The target is a bacterial CBS domain-containing protein.

Target sequence: MLQRTSDLRSPLAARAGAPRSASPPPPSHGADMYKLPTVRQFMDRFVDTVPPDMDVLDAVDYLLAKRVTGVPVVTAPGEMVGILTETDCLKLLAKGADHDMPRGKVSDFMTVEIETIPSKMDIYYAAGIFLHANFRRLPVVDDGKLVGVITRFDILRAISGGLGRG

Starting minibinder sequence: DDEYDEEDEEELKLIKQLFVKWLKNNPDYYKAFKKWLEKKGIGVDLGDPKDEDEIVEHIVEFFEEQWKKEQ

Backbone model:
């Protein structure tokens, strides 16, 4: 029985440690001396999402029940179009404290300027992104479609697993 | 919020420490990084623990540059 829906930080990828020390792969590009583990190898593919046309108050209830800081907003074909954040929910609830609760769809209230990374990015550059910009987790998006989520803890595990190269 | 900040700082510190340790334990990447530093004219003492934050900053730049070349 899976429990990932109650905690998006679930370590379902905990067993996806870095491989044993590996020789560089055969060259496939000009100066390809190094093949590094990728975000795909460590990301969580099971990501709770909400559709953009969902009633926003239902989505707030969903996000609060999941106790997460944000939930990706994804269309039926899989396109990531935003994130409904805890801050978005607080702004909406604050308006409801003074007036009738706002009505609308997730897409009316979500954050649309989102940072994402592609699944083929190496984990060491991804680590740099986490170090530079203080992200706790990032959606993994290939060609506009959500394919997973990678956390700072996933990065930590990936680097730690790489220390076994000896 | 404060709760997250404390956990964030510890995770970032660990990532930095393990990143440097990983690099030093991987001779191919360590040699490539040293060559990159030389090419950039950057003079840091990779063995000086007082320079860890500066070293990590350059490691990040090194991997960022490699990623951008592959795009």
């Amino acid at each position: 029985m899976l429990q990932r829906t109650s905690d998006l930080r679930s370590p379902l990828a905990a067993r996806a440690g870095a491989p044993r020390s590996a020789s560089p792969p055969p060259p496939s590009h000009g100066a390809d001396m190094y093949k590094l583990p990728t975000v795909r190898q460590f990301m969580d593919r099971f990501v709770d999402t909400v559709p953009p046309d969902m009633d926003v108050l239902d989505a707030v209830d969903y996000l609060l029940a999941k106790r997460v800081t944000g939930v990706p907003v994804v269309t039926a074909p899989g396109e990531m179009v935003g994130i409904l954040t805890e801050t978005d929910c607080l702004k909406l609830l604050a308006k409801g404290a003074d007036h009738d609760m706002p009505r609308g769809k997730v897409s009316d209230f979500m954050t649309v300027e989102i940072e994402t990374i592609p699944s083929k990015m190496d984990i060491y550059y991804a680590a740099g992104i986490f170090l530079h910009a203080n992200f706790r987790r990032l959606p993994v998006v290939d060609d506009g479609k959500l394919v997973g989520v990678i956390t700072r803890f996933d990065i930590l595990r990936a680097i730690s697993g790489g220390l076994g190269r000896g | 919020d404060d709760e997250y900040d404390e956990e964030d700082e510890e995770e970032l510190k660990l990532i930095k420490q393990l990143f440097v340790k990983w690099l030093k334990n991987n001779p191919d990447y360590y040699k490539a990084f040293k060559k990159w530093l030389e090419k950039k004219g950057i003079g840091v003492d990779l063995g000086d623990p007082k320079d860890e934050d500066e070293i990590v900053e350059h490691i990040v730049e090194f991997f960022e540059e490699q990623w951008k070349k592959e795009q």

All structures and binding effects here are model predictions, so experiments might show something different.

## Step 1: A32W/W67R

The binder's A32, in helix 2, has no steady target contact, while its W67, in helix 3, rests against the target's P118, K120, M121 and Y125. What happens with A32W/W67R?

The pair ranks far lower, so the starting design remains the incumbent, the best design so far. The model finds no reliable binding pose. Replacing a broad aromatic ring with a charged chain could cost a lot of packing, but the effects of the two mutations cannot be separated.

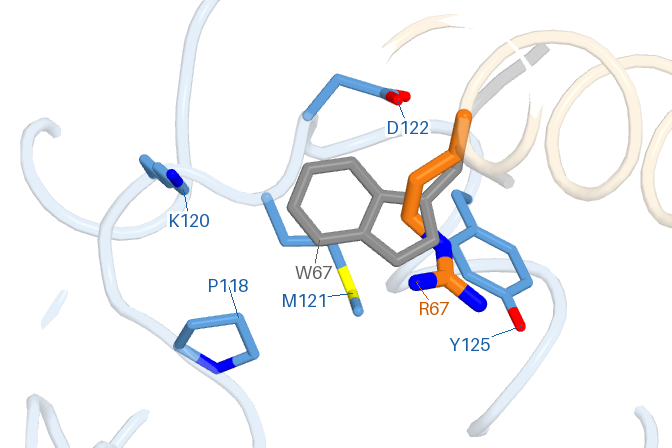
W67R laid onto the earlier pose, with the old side chain gray, the new one orange and target residues P118, K120, M121, D122 and Y125 blue. Each close-up shows one of several predicted models, with close polar atoms joined by dashes; the discussion ignores those that don't recur across predictions.

## Step 2: I15Y

In binder helix 1, I15 sits against the target's L131, R152 and L156. How does I15Y fare?

Predicted affinity is much lower, and I15 stays. The variant has no dependable placement on the target. Isoleucine probably fills a snug, greasy space with little room for a longer ring and its polar hydroxyl.

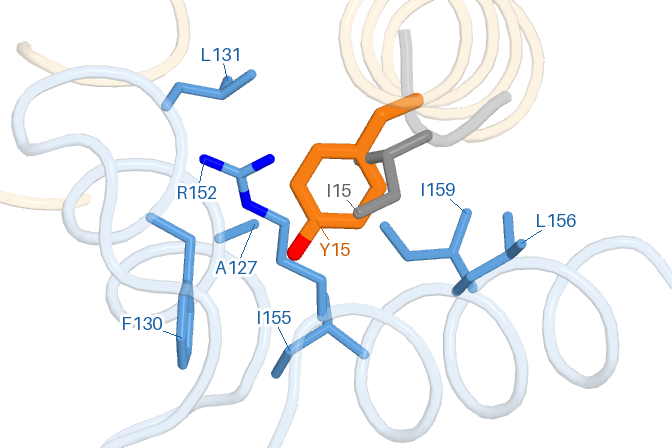
I15Y with target residues including L131, R152 and L156.

## Step 3: L14Y

Next door, the binder's L14 touches only the target's L156. What does L14Y do?

It comes out behind in the prediction and is dropped. The model cannot settle on a bound arrangement, so any reason is tentative, but a flat, rigid ring may fit against L156 less well than a branched leucine.

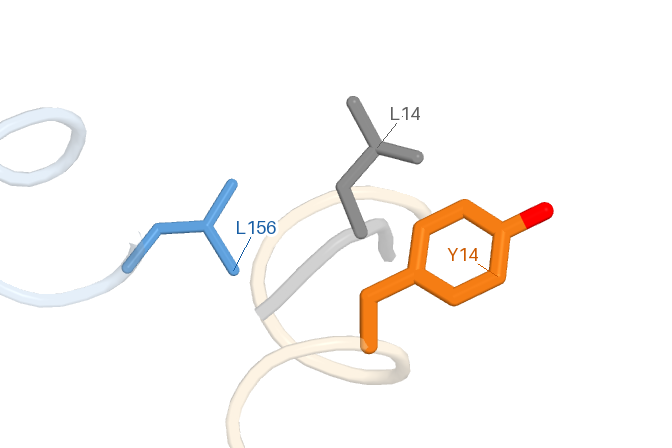
L14Y beside the target's L156.

## Step 4: E64K

E64, in binder helix 3, lies against the target's Y125. What comes of reversing its charge with E64K?

The mutation is predicted to stabilize the complex, and it enters the incumbent. K64 still leans on Y125. Elsewhere, the binder's Y29 gains a hydrogen bond to the backbone of target M33 and stops packing against target Y34.

Lysine can lay its hydrocarbon stem along an aromatic ring, and a positive charge may suit this very acidic binder. Both are inferences, since the residue's partner is unchanged.

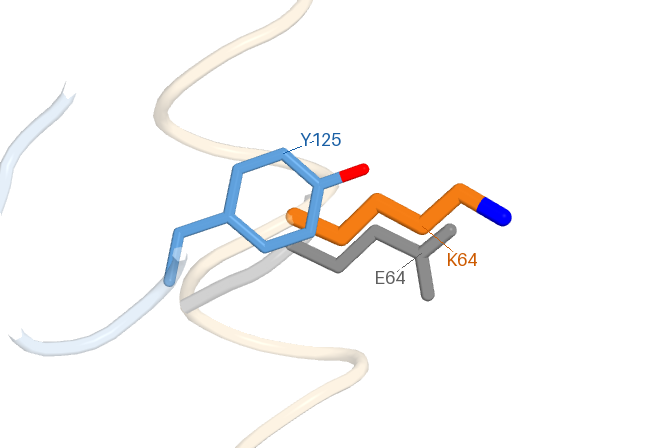
E64K beside the target's Y125.

## Step 5: Y4I/K21D

The binder's Y4, in the opening loop, grazes the target's R136, and its K21, in helix 1, contacts the target's L163. How does Y4I/K21D compare?

It ranks lower, and neither mutation is kept. I4 packs against R136 and D21 still reaches L163, so the contacts do not explain the drop. Aspartate is a poor helix former with little hydrocarbon to offer a leucine, though either mutation could be responsible.

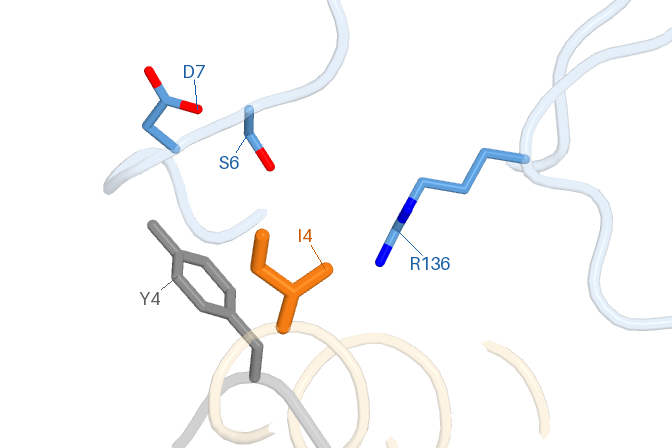
Y4I with the target's S6, D7 and R136.

## Step 6: F63Y

F63, in binder helix 3, nestles among the target's L36, Y124 and Y125. What difference does the added hydroxyl of F63Y make?

The mutation is predicted to be very harmful and is discarded. No convincing complex emerges. A buried hydroxyl needs both room and a hydrogen-bond partner, and this hydrophobic site may lack one or both.

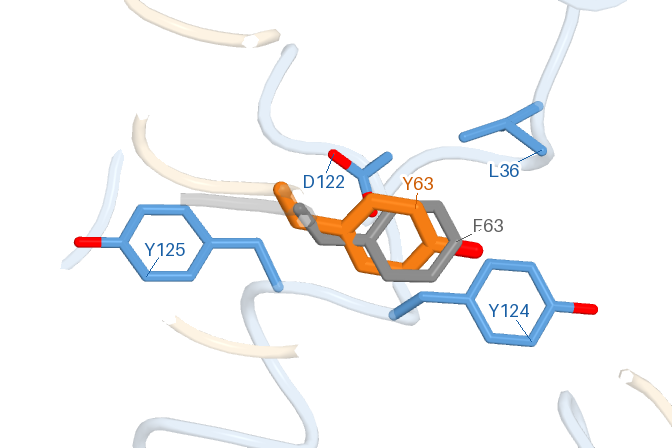
F63Y laid onto the earlier pose, with the target's L36, D122, Y124 and Y125.

## Step 7: E11R

In helix 1, the binder's E11 packs against the target's R152 and forms a salt bridge with it. What does the charge reversal E11R bring?

It comes out far behind in the prediction, with no trustworthy pose, and E11 is retained. The likely reason is electrostatic: the mutation removes an attraction to R152 and puts a like charge beside it.

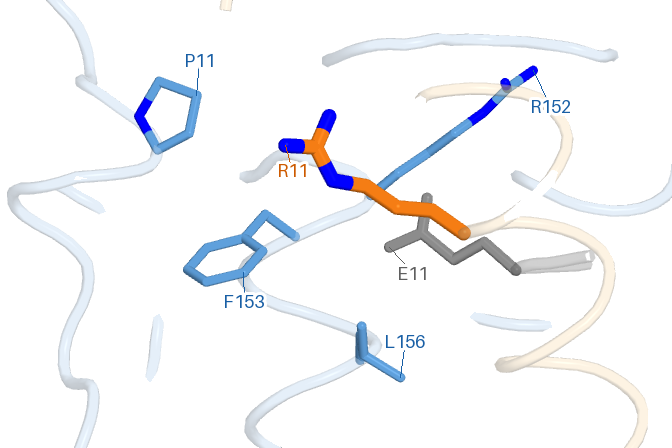
E11R with the target's P11, R152, F153 and L156.

## Step 8: L14F

Back in helix 1, the binder's L14 leans on the target's L156. How does L14F, a ring without a hydroxyl, perform?

Predicted affinity falls sharply, so leucine stays. F14 still meets L156, and the binder's Q66 picks up target M33. However, the binder's L18 loses target S160, and its Y29 loses the hydrogen bond to the M33 backbone.

Since tyrosine and phenylalanine both fall behind, the ring itself is the likely problem, perhaps because it shifts how helix 1 sits.

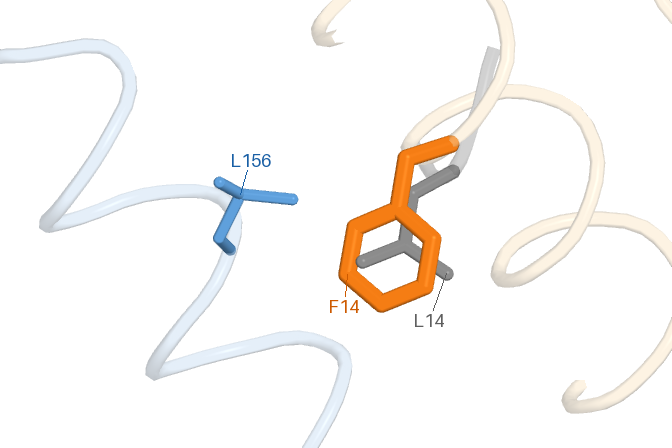
L14F beside the target's L156.

## Step 9: K16F

K16, in binder helix 1, lies against the target's L131. What is the effect of K16F?

It is predicted to destabilize the complex severely and is not carried forward. The model can no longer place the binder with confidence. A hydrophobic neighbor does not guarantee room for a ring: lysine may work because it bends, touching L131 with its stem while its charge stays in water.

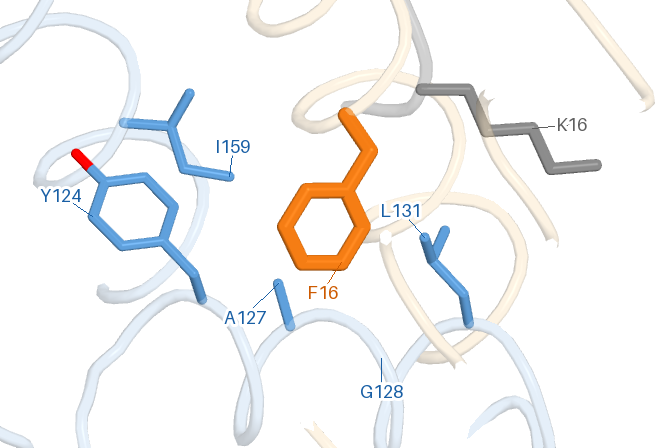
K16F laid onto the earlier pose, with target residues including Y124, G128 and L131.

## Step 10: D28V

The binder's D28, in helix 2, only brushes the target's M33. Where does D28V land?

Predicted affinity is higher, and V28 joins K64 in the incumbent. The valine now packs against M33. Methionine offers a carboxylate little, so a small hydrophobic side chain probably makes better use of this edge of the interface.

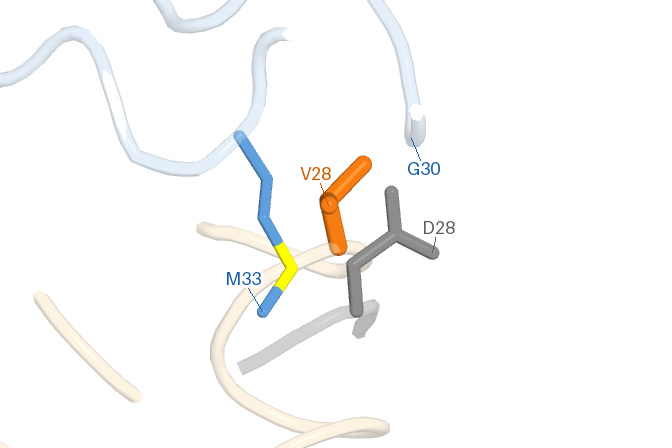
D28V with the target's G30 and M33.

## Step 11: Y29R

In the incumbent, Y29 of helix 2 contacts the target's P27, M33 and L36 and hydrogen bonds to the backbone of target Y34. What happens with Y29R?

The variant ranks much lower and is set aside. Its binding pose is unresolved. Arginine can donate hydrogen bonds, but a flexible, charged chain is probably a poor substitute for a ring among these nonpolar residues.

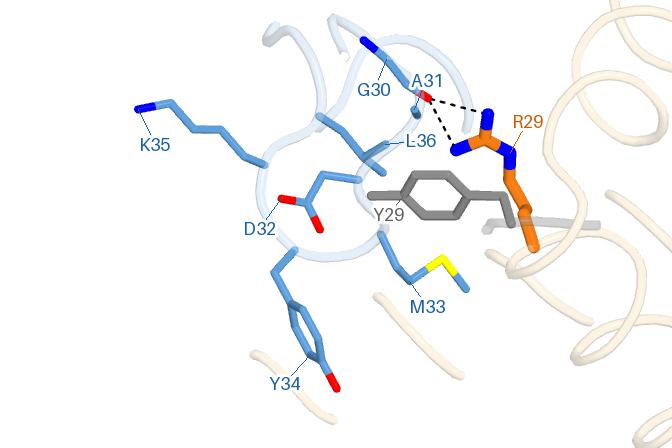
Y29R with target residues including M33, Y34 and L36.

## Step 12: Y29I

The same binder tyrosine spans the target's P27, M33 and L36 while bonding to the Y34 backbone. How does the hydrophobic replacement Y29I do?

It finishes far behind in the prediction, and Y29 stays. I29 touches target L36 and Y124, but the hydrogen bond is gone. Elsewhere, the binder's F19 gains target L131, its W22 gains I159, and its E57 hydrogen bonds to H132. Meanwhile, the binder's D8 and L12 lose their packing on target R152, and its L14 loses L156.

Taken with the arginine result, this suggests that tyrosine's ring and hydroxyl together help hold the binder in position.

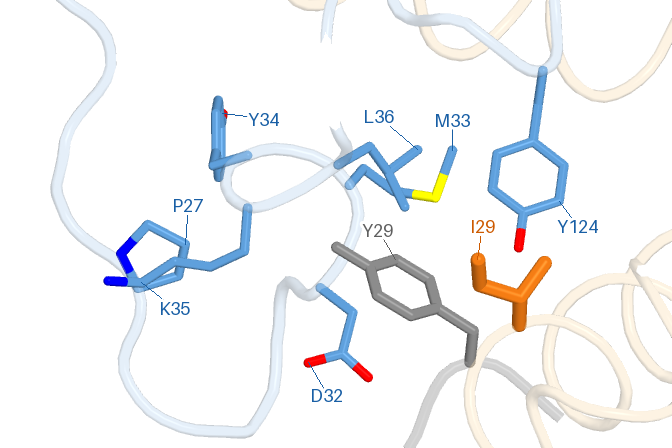
Y29I with target residues including M33, Y34, L36 and Y124.

## Step 13: A32M

The binder's A32, in helix 2, now touches the target's M33. What does the longer side chain of A32M change?

The mutation is predicted to be harmless but no real help, so the incumbent stands. M32 makes no consistent target contact, which suggests that its extra length goes unused.

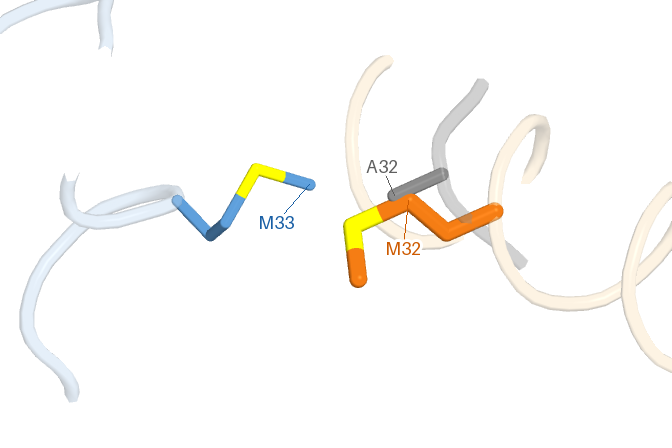
A32M near the target's M33.

## Step 14: D1S

D1, at the tip of the binder's opening loop, has no lasting contact with the target. Does D1S matter?

Predicted affinity is about the same, and the mutation is not adopted. S1 also stays clear of the target, as might be expected of a loose chain end. The binder's V28 gains a contact with target Y34, without evident benefit.

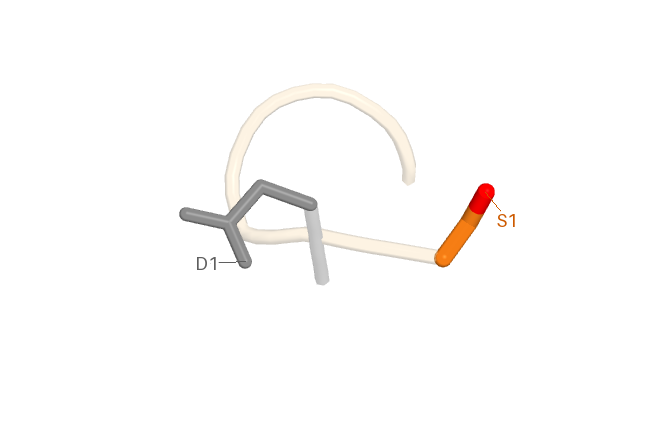
D1S with the old binder laid onto the new pose, and no target residue near enough to draw.

## Step 15: E11D

The binder's E11 holds its salt bridge from helix 1 to the target's R152. What follows from E11D, which keeps the charge on a shorter chain?

It ranks lower, so glutamate remains. D11 touches R152 without forming the salt bridge, and the binder's D8 stops packing against that arginine. Alongside E11R, this suggests the position needs both a negative charge and enough reach to deliver it.

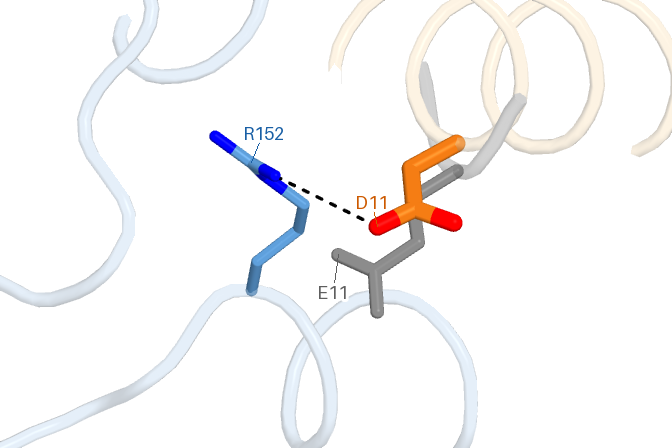
E11D beside the target's R152.

## Step 16: Y4L/Y29I

In the incumbent, loop residue Y4 skims the target's R9, while Y29 in helix 2 contacts target P27, M33 and L36 and bonds to the Y34 backbone. How does Y4L/Y29I turn out?

The combination is predicted to be strongly harmful, and both tyrosines stay. L4 meets target N134, I29 touches only M33, and the binder's W22 loses target L163. Y29I alone already ranked far lower, so it could account for the result, and Y4L evidently does not rescue it.

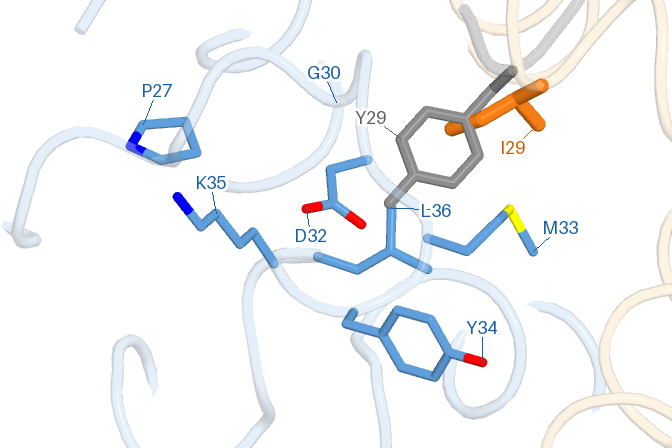
Y29I with target residues including P27, M33, Y34 and L36.

## Step 17: F63Y

The binder's F63 still sits in helix 3 against the target's L36, Y124 and Y125. What does F63Y do now that V28 is present?

Once again, predicted affinity is far lower, and F63 is kept. The variant lacks a reliable pose, as before. The repeat supports the idea that this site has no place for a hydroxyl.

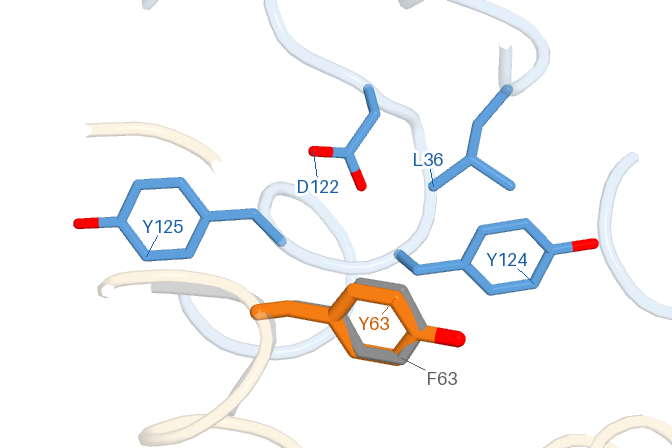
F63Y laid onto the incumbent's pose, with the target's L36, D122, Y124 and Y125.

## Step 18: N26G

N26, in the loop between binder helices 1 and 2, touches the target's P27. What is the result of N26G?

It is predicted to destabilize the complex greatly and is left out. No well-defined bound pose appears. Glycine removes the side chain and frees the backbone, which may loosen the turn that positions the binder's V28 and Y29.

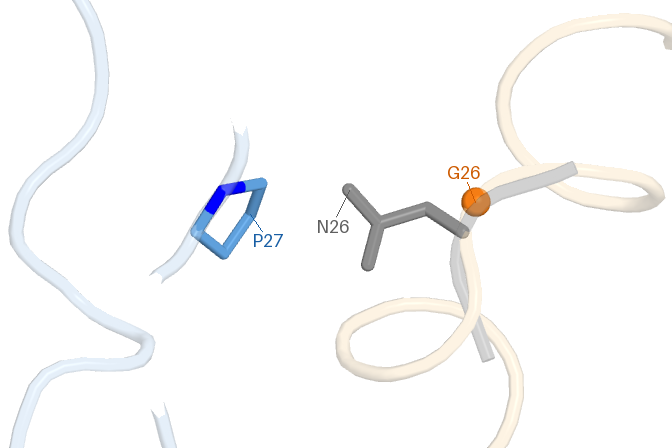
N26G beside the target's P27.

## Step 19: L12T/F19L

In binder helix 1, L12 contacts the target's L131 and R152, and F19 contacts the target's Y124 and A127. How do the smaller side chains of L12T/F19L compare?

The pair comes out ahead in the prediction, and both mutations enter the incumbent. T12 keeps L131 but leaves R152, while L19 keeps Y124 and A127 and adds target I159. The binder's L18 also reaches I159, and its D8 packs against target R136.

Less bulk may let helix 1 settle more closely onto the target, though neither mutation can be credited alone.

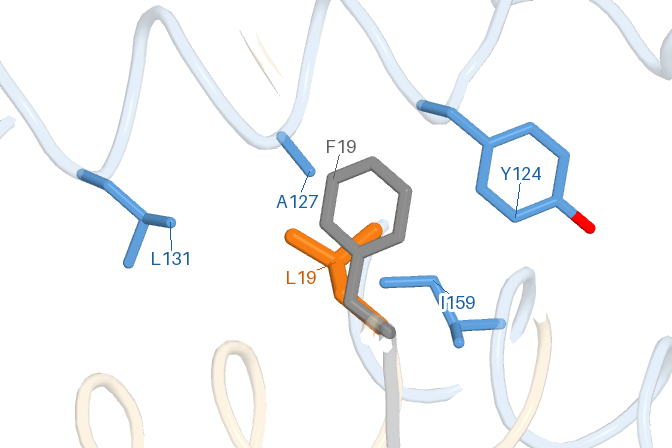
F19L with the target's Y124, A127, L131 and I159.

## The final design

The best design overall carries L12T/F19L/D28V/E64K. It ranks far higher than the starting design, and its interface is predicted with confidence.

Final sequence: DDEYDEEDEEETKLIKQLLVKWLKNNPVYYKAFKKWLEKKGIGVDLGDPKDEDEIVEHIVEFFKEQWKKEQ

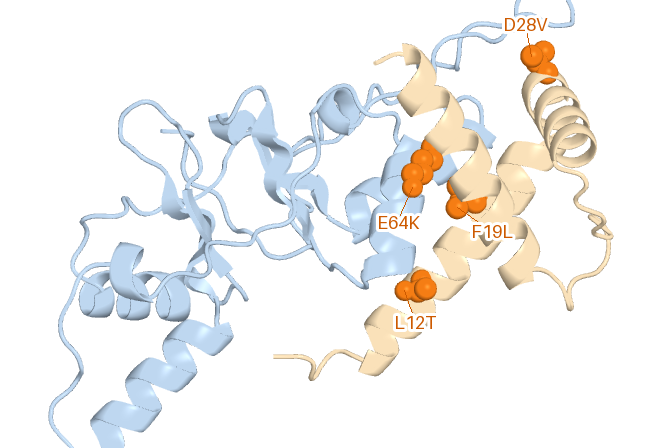
The final complex, with the target pale blue, the binder pale orange and the side chains that differ from the start as orange spheres.

## What this target wants

Along binder helix 1, the predictions favor modest aliphatic side chains. L14, I15, L18 and L19 cover a largely hydrophobic target surface that includes A127, L131, L156 and I159, with T12 and the flexible K16 also touching L131. Rings introduced at 14, 15 or 16 all lower predicted affinity.

Aromatic residues appear better suited to the region around the target's L36, Y124 and Y125. The binder's Y29 supplies packing and a hydrogen bond to the target's Y34 backbone, while position 63 favors phenylalanine over tyrosine. The binder's W22 and W67 also pack broadly here, although neither was mutated alone.

The target's arginines call for acids. In the final model, the binder's E7 pairs with R9, D8 with R136 and R152, and E11 with R152. At position 11, glutamate is favored over both the shorter acid and arginine.

At the edges, the predictions favor valine at binder position 28 against target M33, lysine at 64 against target Y125, and asparagine at 26, which ends up hydrogen bonded to target Y34. Serine at 1 and methionine at 32 make little difference. On this evidence, the things to avoid are extra bulk on the contact face of helix 1, a hydroxyl at 63, glycine at 26, and the loss of either Y29 or the E11 salt bridge.